# Edits to a nanobody against the Hirschia STAS antagonist

## Starting interface

The surface covered by the binder is a shallow patch on a STAS domain, the sulfate transporter/antisigma-factor antagonist STAS from Hirschia. It combines the edge of a strand, a helix with both greasy and charged residues, and the loops between them. The binder is a nanobody that reaches this patch mainly through its first two CDR loops. Residues are numbered sequentially along each chain shown.

Target sequence: MVEELATPQLEKIIQLESRLTGRAVDSLHLFLLEKSGTDDPILIDASEVTLIDTTAIQVLLSAEKECISREKQFQNNNMSSDFIGAMTTLGLANVVDRWRDGNV

Starting nanobody sequence: QVQLQESGGGLVQAGGSLRLSCAASGNNYISPYYGWYRQAPGKEREFVAAIIWLVDTEYADSVKGRFTISRDNAKNTVYLQMNSLKPEDTAVYYCASNEGRYWGQGTQVTVSS

Computed backbone of the complex, before any changes:
Amino acid sequence: MVEELATPQLEKIIQLESRLTGRAVDSLHLFLLEKSGTDDPILIDASEVTLIDTTAIQVLLSAEKECISREKQFQNNNMSSDFIGAMTTLGLANVVDRWRDGNV
Amino acid sequence: QVQLQESGGGLVQAGGSLRLSCAASGNNYISPYYGWYRQAPGKEREFVAAIIWLVDTEYADSVKGRFTISRDNAKNTVYLQMNSLKPEDTAVYYCASNEGRYWGQGTQVTVSS
């Protein structure tokens, strides 16, 4: 077991806003790019999302891919039913399953 | 439950500058929205500025070009840089999380002529 029992800094959880369309997606994208330049994990709470478009989903998928390539943690394990529905409609149920199972 | 605490208010002469801070605590979430509002004696609370994530900002016309909102997500802190202050900027300034769900107690800014 690695010696990782030091008093941890609390990992920050990124709470997505309810409507992820249009300019809101551009703002989220820039924020996630900034976070990707750090060593911090990307931990997402999508429980408040009521509307999400394909661009926002692509932004989240890109953030996951970047985290994997840099061996950083990516989590999106608290998704609203509307979020899951949108992903499923787009044929991304396997991604929903991966995110649901990949808890922090 | 988010707790918001403003600081940085005070007395300043017209033309001067102040920087307000708003520290958010109580949970480990990064909220998408923060705003600054102000209330002068005998007037209704009015919108001053808002920031969504890092760069998506909005300002009231009366402060545009003079005030700048920013945030430091690592410190979970929101700032309002106030330049070229005028006596009419005198008010209690409030920090709010998006949609007015949580409010700070306010910090007094007084601009003397």
């Amino acid at each position: 077991m690695v010696e990782e029992l030091a008093t941890p800094q609390l990992e920050k959880i990124i709470q997505l806003e309810s409507r992820l369309t249009g300019r809101a997606v551009d703002s989220l994208h820039l924020f996630l790019l900034e976070k990707s330049g750090t060593d911090d994990p990307i931990l997402i709470d999508a429980s408040e999302v009521t509307l999400i478009d394909t661009t926002a989903i692509q932004v989240l998928l890109s953030a996951e891919k970047e985290c994997i390539s840099r061996e950083k943690q990516f989590q999106n394990n608290n998704m609203s039913s509307d979020f899951i529905g949108a992903m499923t409609t787009l044929g991304l149920a396997n991604v929903v399953d991966r995110w649901r199972d990949g808890n922090v | 439950q988010v707790q918001l605490q403003e600081s940085g208010g005070g007395l300043v002469q017209a033309g001067g500058s102040l920087r307000l801070s708003c520290a958010a605590s109580g949970n480990n979430y990064i909220s998408p929205y923060y705003g600054w509002y102000r209330q002068a004696p005998g007037k209704e609370r009015e919108f001053v500025a808002a920031i969504i994530w890092l760069v998506d900002t909005e300002y009231a016309d009366s402060v545009k070009g003079r005030f700048t909102i920013s945030r430091d997500n690592a410190k979970n802190t929101v700032y309002l840089q106030m330049n070229s202050l005028k006596p009419e900027d005198t008010a209690v300034y409030y920090c709010a999380s998006n949609e007015g769900r949580y409010w700070g107690q306010g910090t007094q800014v007084t601009v003397s002529s």

All structures here are models, and whether an edit helped or hurt was also computed, not measured. Real binding remains unknown.

In the starting model, CDR1 lay along the target strand. N28 and I30 paired backbone to backbone with I13 and Q15, the N28 side chain hydrogen-bonded to the backbone of E11, and Y29 sat against I13, Q15 and D45. CDR2 covered the helix: W53 lay over I14, S27, L28 and F31, L54 met F31 and E34, and D56 formed a salt bridge with R23. Each variant below was compared with the template, meaning the best design up to that point.

## W53P

The first edit replaced W53 in CDR2. This tryptophan covered I14, S27, L28 and F31 on the target and hydrogen-bonded to E17. The variant scored far below the template, which was kept. The model gave P53 no reliable placement, so its new contacts cannot be read. A likely reason is that proline is much smaller and has neither the aromatic ring nor a polar group to offer E17.

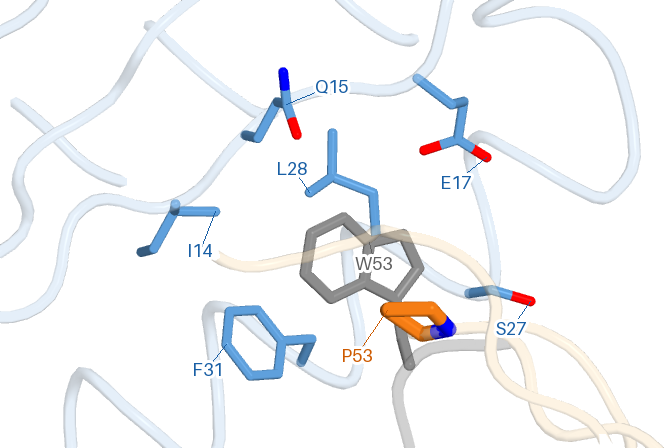
Close-up of W53P laid onto the earlier design's pose, with the old side chain in gray, the new one in orange and target residues I14, Q15, E17, S27, L28 and F31 in blue. Throughout, dashed lines are the polar contacts of just the one model drawn; a bond that most other predictions lack is treated as absent in the text.

## Y33N

Y33, in CDR1, rested against E17 of the target. The edit put a shorter, polar asparagine there. Predicted binding was stronger, and the variant became the new template. N33 itself made only marginal contact with E17, but W53 now also reached Q15 and L16, and E99 in CDR3 hydrogen-bonded to S18. The hydrogen bond from D56 to S27 was lost. The smaller side chain may have let neighboring residues settle closer.

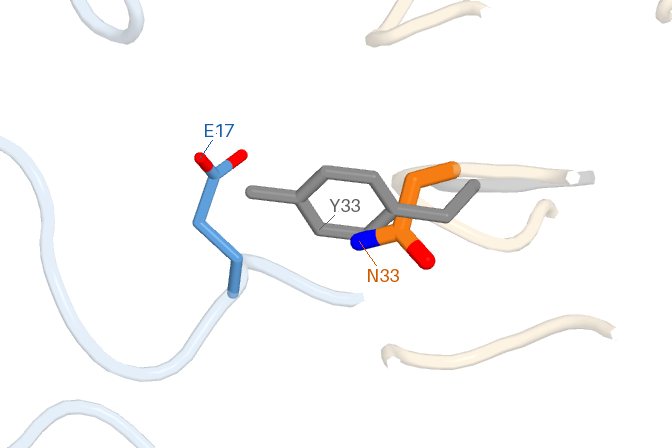
Close-up of Y33N beside target residue E17.

## I30F + L54F + R101F

Three phenylalanines went in together. In the template, I30 contacted K12, I14 and F31 while its backbone paired with I13 and Q15; L54 contacted F31 and E34; and R101 in CDR3 formed a salt bridge with E48. The modelled interaction became far weaker, so the template stood. None of the three new side chains was placed with confidence. Phenylalanine cannot replace arginine's charge opposite E48, which may have contributed, but the three effects cannot be separated.

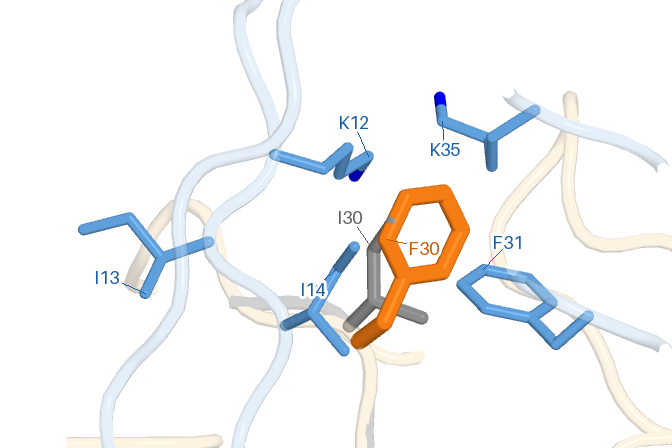
Close-up of I30F with target residues K12, I13, I14, F31 and K35.

## L54G

This edit removed the whole side chain of L54, which lay against F31 and E34 on the target helix. The variant scored level with the template, which was retained. G54 held no lasting contact, yet V55 moved against S27 and D56 regained its hydrogen bond to S27. These gains may have offset the lost greasy contact, although E99 also came near E17, which carries the same negative charge.

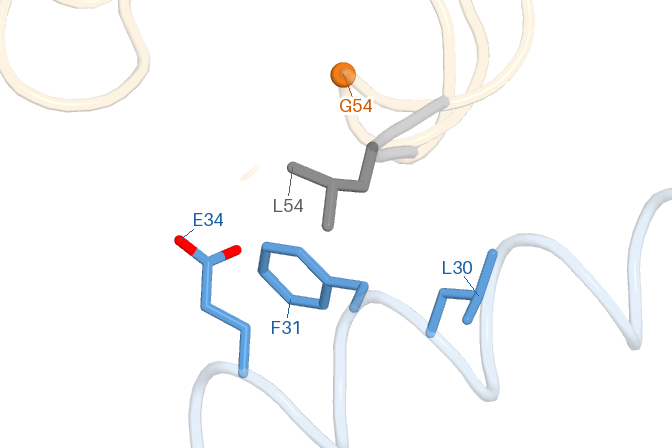
Close-up of L54G with target residues L30, F31 and E34.

## Y29R + P32V

Both edits fell in CDR1. Y29 lay against I13, Q15 and D45 and hydrogen-bonded to D45, while P32 touched Q15 and E17. The pair was expected to reduce affinity severely, and the template did not change. Neither new residue had a dependable position. Arginine could in principle pair with D45, so charge offers no obvious explanation; the loss of the tyrosine ring is a possible one, but P32V may share the blame.

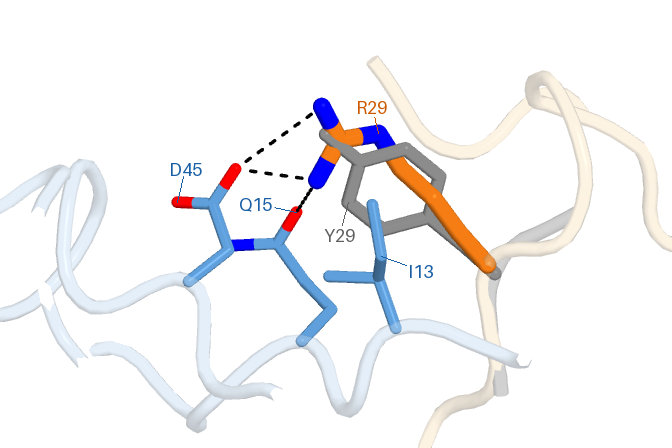
Close-up of Y29R with target residues I13, Q15 and D45.

## N33P + I52V

N33 made marginal contact with E17, and the backbone of I52 in CDR2 hydrogen-bonded to S27. Proline and valine replaced them. The modelled interface deteriorated sharply, and the variant was dropped. Neither replacement was confidently placed. The template's contacts do not explain so large a fall, and the two edits were not tested apart.

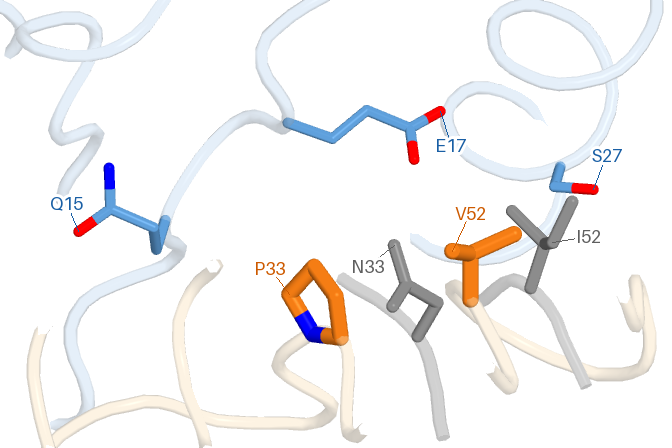
Close-up of N33P and I52V with target residues Q15, E17 and S27.

## W53N + N98L

By this stage W53 touched I14, Q15, L16, S27, L28 and F31, with a hydrogen bond to E17. N98, in CDR3, lightly met Q15. The edits made position 53 small and polar and position 98 greasy. Predicted binding was far weaker, and the template remained in place. The model could not fix either new side chain. Asparagine lacks the aromatic surface that covered the helix, a plausible main loss, though N98L cannot be excluded.

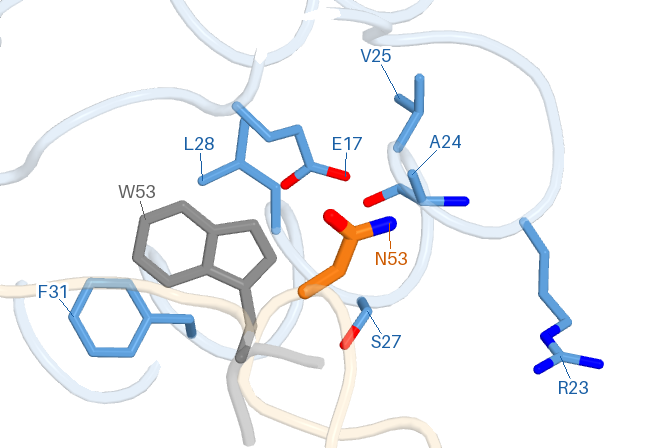
Close-up of W53N laid onto the earlier design's pose, with target residues E17, R23, A24, V25, S27, L28 and F31.

## S31P + W53Y + G100D

S31 in CDR1 and G100 in CDR3 had no lasting contact with the target, whereas W53 still made the broad contacts described above. The three were changed to proline, tyrosine and aspartate. The variant scored far above the template and replaced it. Y53 lay against E17, L20, S27, L28 and F31, and its side chain hydrogen-bonded to the backbone of E17. I52 and V55 gained contact with S27, and V55 also with F31, while D56 kept its salt bridge with R23 but packed less closely there. P31 only grazed Q15, and D100 touched nothing steadily. Tyrosine keeps an aromatic ring and adds a hydroxyl, which may suit this spot, but the gain belongs to the trio.

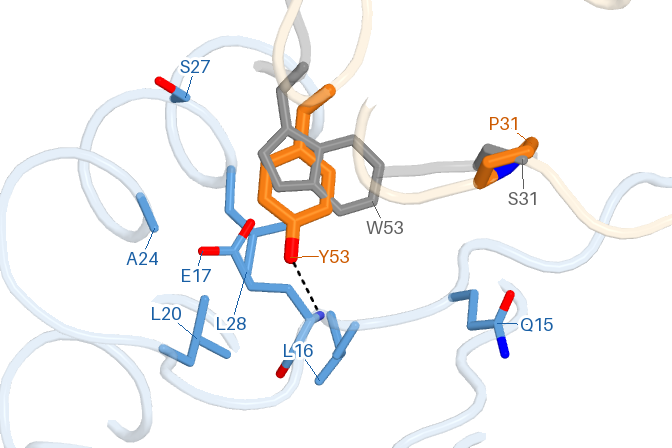
Close-up of S31P and W53Y with target residues Q15, L16, E17, L20, A24, S27 and L28.

## N33Y

This edit restored the starting tyrosine at position 33, where N33 lightly contacted E17. The variant was expected to reduce affinity, and the template was kept. Y33 found no steady partner on the target. Contacts also disappeared elsewhere: I52 with S27, E99 with E17, and the salt bridge between R71 in the framework and E34. The larger ring probably fits less comfortably beside E17.

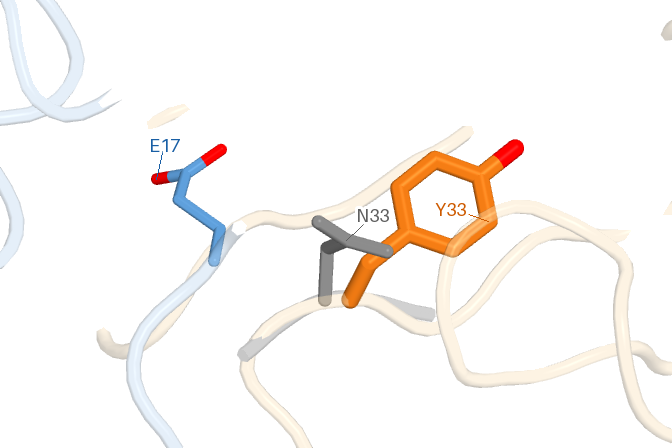
Close-up of N33Y with target residue E17.

## N28L + T57Y + R101H

N28 contacted I13, paired with it backbone to backbone, and used its side chain to hydrogen-bond to the backbone of E11. The backbone of T57 in CDR2 bonded to R23, and R101 formed a salt bridge with E48. With all three replaced, the modelled interaction was far weaker, and the template carried on. No new side chain was placed reliably. Leucine cannot make N28's side-chain hydrogen bond, a probable contributor among three untested individually.

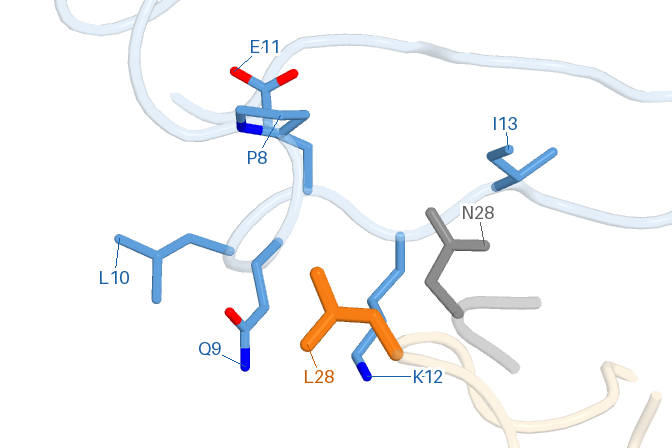
Close-up of N28L laid onto the earlier design's pose, with target residues P8, Q9, L10, E11, K12 and I13.

## Y29A + Y53K + D56Y

Three contact residues changed at once. Y29 met I13, Q15 and D45, with a hydrogen bond to D45. Y53 covered E17, L20, S27, L28 and F31. D56 formed a salt bridge with R23 and hydrogen-bonded to S27. The variant fell far below the template, which was unchanged, and its new contacts could not be resolved. Two aromatic rings and the negative charge facing R23 were lost together, which probably explains part of the fall without showing which mattered most.

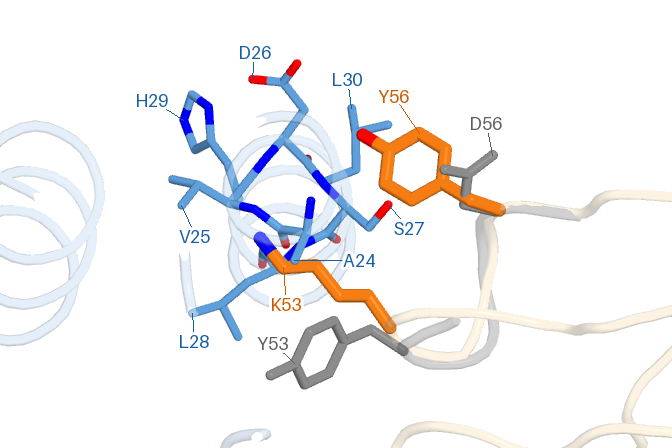
Close-up of Y53K and D56Y laid onto the earlier design's pose, with target residues A24, V25, D26, S27, L28, H29 and L30.

## I30V + Y53R

I30 touched K12 and I14 and paired through its backbone with I13 and Q15; Y53 held the same contacts as before. The edits shortened the first side chain and gave the second a positive charge. The modelled interface deteriorated badly, and the template stayed. V30 kept the backbone pairing and K12 but lost I14. R53 shifted to R23 and A24, giving up its old partners, and R71 lost its salt bridge with E34. Placing arginine next to R23 sets like charges together, a likely penalty, though I30V was never isolated.

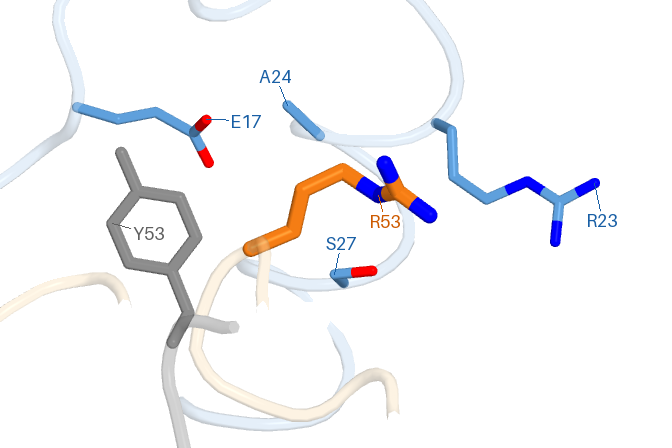
Close-up of Y53R, with the old binder laid onto the new pose and target residues E17, R23, A24 and S27.

## N28T

Here N28 changed alone. It contacted I13, paired with its backbone, and hydrogen-bonded through its side chain to the backbone of E11. Predicted binding was much weaker, so the edit was not carried forward. T28 kept the backbone pairing with I13 but lost the bond to E11 and the side-chain contact with I13. I52 and T57 also lost contacts, with S27 and R23. Threonine is shorter than asparagine and probably cannot reach E11 as well.

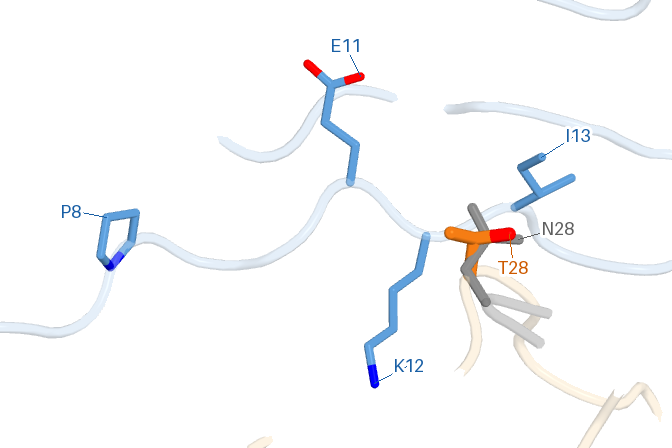
Close-up of N28T with target residues P8, E11, K12 and I13.

## Y29K

Y29 lay against I13, Q15 and D45 and hydrogen-bonded to D45. The edit offered D45 a positive charge instead. The variant scored far below the template, which held. K29 touched the same three residues and did form a salt bridge with D45, but Y53 lost L20, I52 lost its contact with S27, and D56 lost its hydrogen bond there. The contacts at position 29 do not explain the fall; losing the aromatic ring may matter more than the gained charge pair.

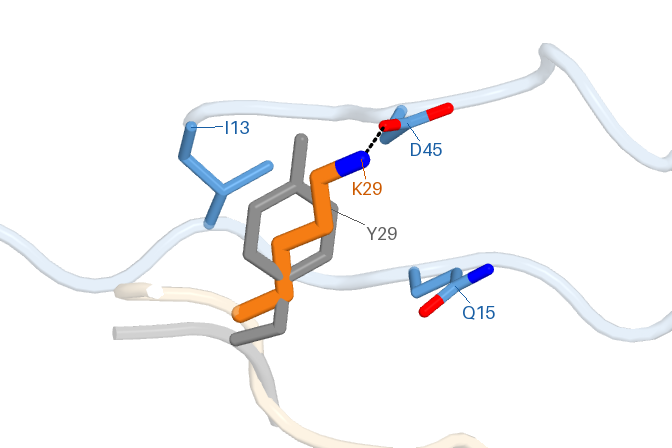
Close-up of Y29K with target residues I13, Q15 and D45.

## L54I + E99T

L54 touched F31. E99 contacted E17 and S18 and hydrogen-bonded to S18, but its negative charge sat close to that of E17. Isoleucine and threonine took their places. The modelled interaction became stronger, and this variant became the template. I54 met both F31 and E34, and its backbone bonded to S27. T99 made no steady contact. Y53 gained a hydrogen bond to the backbone of Q15, while Y29 lost its bond to D45. Relief of the repulsion near E17 may have helped, but the two edits share the credit.

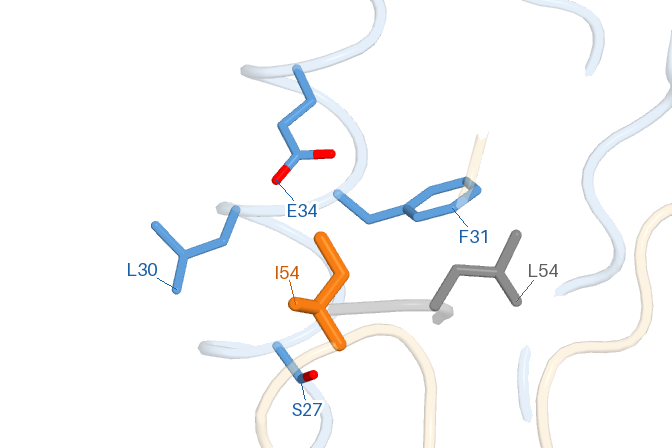
Close-up of L54I with target residues S27, L30, F31 and E34.

## Y29D

Y29 still rested against I13, Q15 and D45. The edit replaced it with a small, negatively charged aspartate. The variant was expected to reduce affinity greatly, and the template was retained. D29 had no trustworthy position. Besides losing the ring, it would bring a negative charge toward D45, a likely source of repulsion.

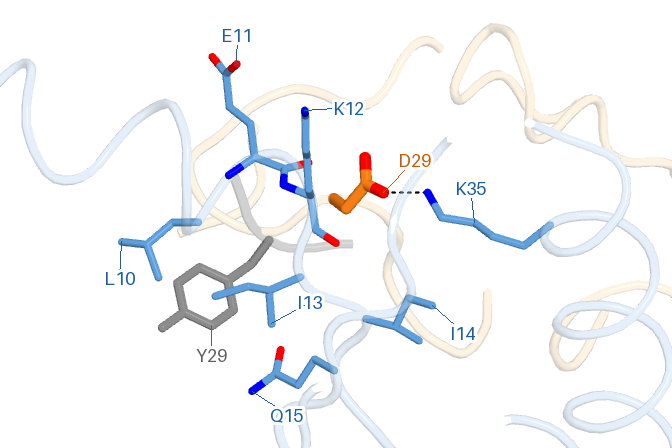
Close-up of Y29D with target residues L10, E11, K12, I13, I14, Q15 and K35.

## I30Y + Y53M

I30 contacted K12, I14 and F31 alongside its backbone pairing with I13 and Q15. Y53 covered E17, S27, L28 and F31, with side-chain hydrogen bonds to the backbones of Q15 and E17. Tyrosine and methionine replaced them. Predicted binding was far weaker, and the edits were discarded. Neither side chain could be located confidently. Methionine is greasy but cannot supply tyrosine's hydrogen bonds, a reasonable partial explanation given that I30Y changed too.

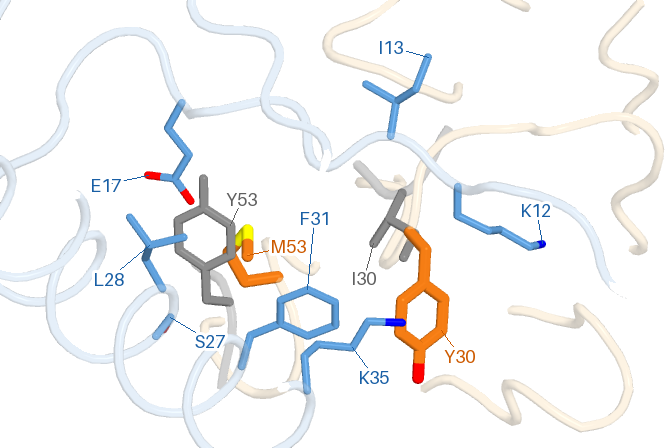
Close-up of I30Y and Y53M with target residues K12, I13, E17, S27, L28, F31 and K35.

## N33H

In the current template N33 hydrogen-bonded to E17. The edit introduced a bulkier histidine. The modelled interface deteriorated greatly, and the template did not change. H33 hardly met E17, and Y53 lost both its contact with E17 and its hydrogen bond to that residue's backbone. Y29 regained its bond to D45, without rescuing the prediction. Histidine's greater size may have disturbed the fit around E17.

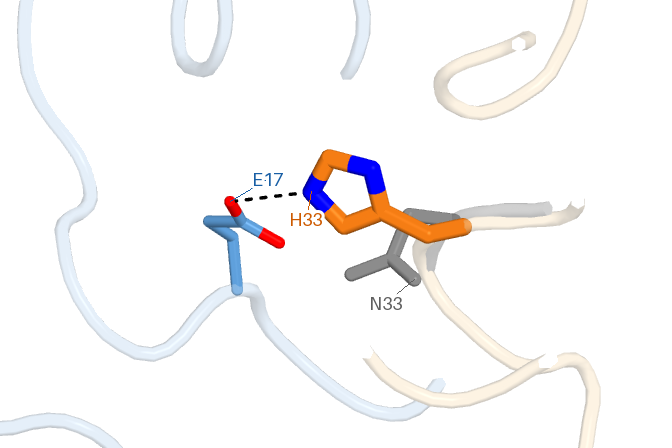
Close-up of N33H with target residue E17.

## I52D + I54R

I52 contacted E17 and A24, with its backbone bonded to S27. I54 contacted F31 and E34, and its backbone also bonded to S27. Both greasy residues became charged. The variant scored far below the template, which stood, and neither new side chain was placed with confidence. Aspartate at 52 would lie near the like charge of E17, a possible cause, but the effect of I54R cannot be separated.

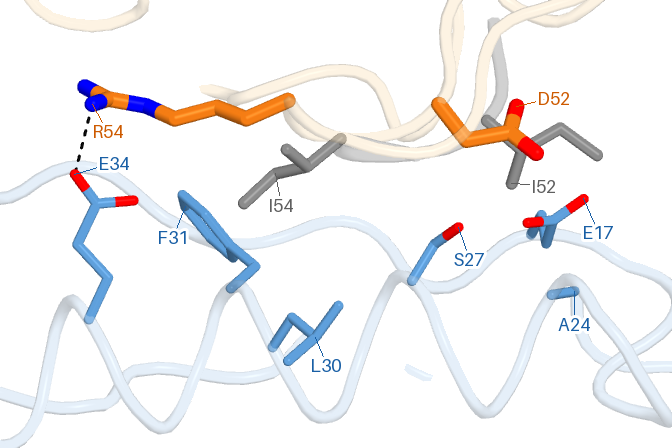
Close-up of I52D and I54R with target residues E17, A24, S27, L30, F31 and E34.

## Final design

The overall best was the L54I + E99T variant, which also carried Y33N, S31P, W53Y and G100D. It scored far above the starting design, and its modelled interface was confident.

Final nanobody sequence: QVQLQESGGGLVQAGGSLRLSCAASGNNYIPPNYGWYRQAPGKEREFVAAIIYIVDTEYADSVKGRFTISRDNAKNTVYLQMNSLKPEDTAVYYCASNTDRYWGQGTQVTVSS

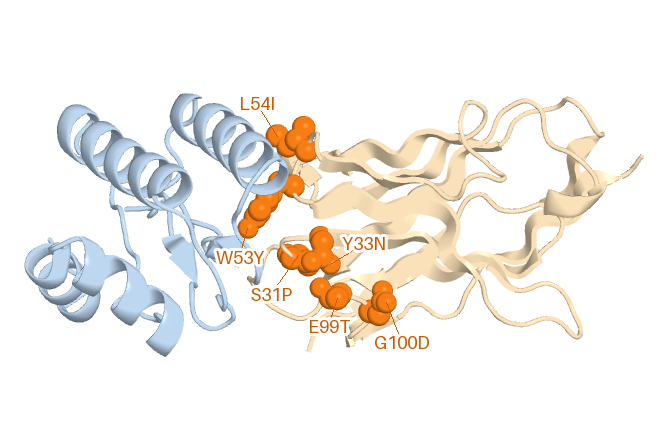
The whole final complex, with the target in pale blue, the binder in pale orange, and the side chains that differ from the start as orange spheres.

## What this target wants from a binder

The predictions favor a CDR1 that lines the target strand and a CDR2 that covers the helix. At position 28, asparagine is favored for its side-chain bond to the backbone of E11; threonine alone was far worse. At 29, they favor tyrosine against I13, Q15 and D45. Lysine and aspartate each failed alone, so a charge pair with D45 did not substitute for the ring. At 33, beside E17, they favor compact, polar asparagine over tyrosine or histidine.

Position 53 appears to want an aromatic residue that can also hydrogen-bond. Tyrosine came in with the largest gain, though in company, while proline alone and asparagine, lysine, arginine and methionine in combinations all fell far below. Position 54 is more forgiving: glycine was neutral, and isoleucine arrived with an improvement shared with E99T.

Other advice is less certain because the edits were grouped. It seems prudent to keep I30 and I52 greasy, D56 opposite R23, and R101 opposite E48. The predictions also caution against negative charge near E17 or D45, positive charge near R23, and bulk at position 33.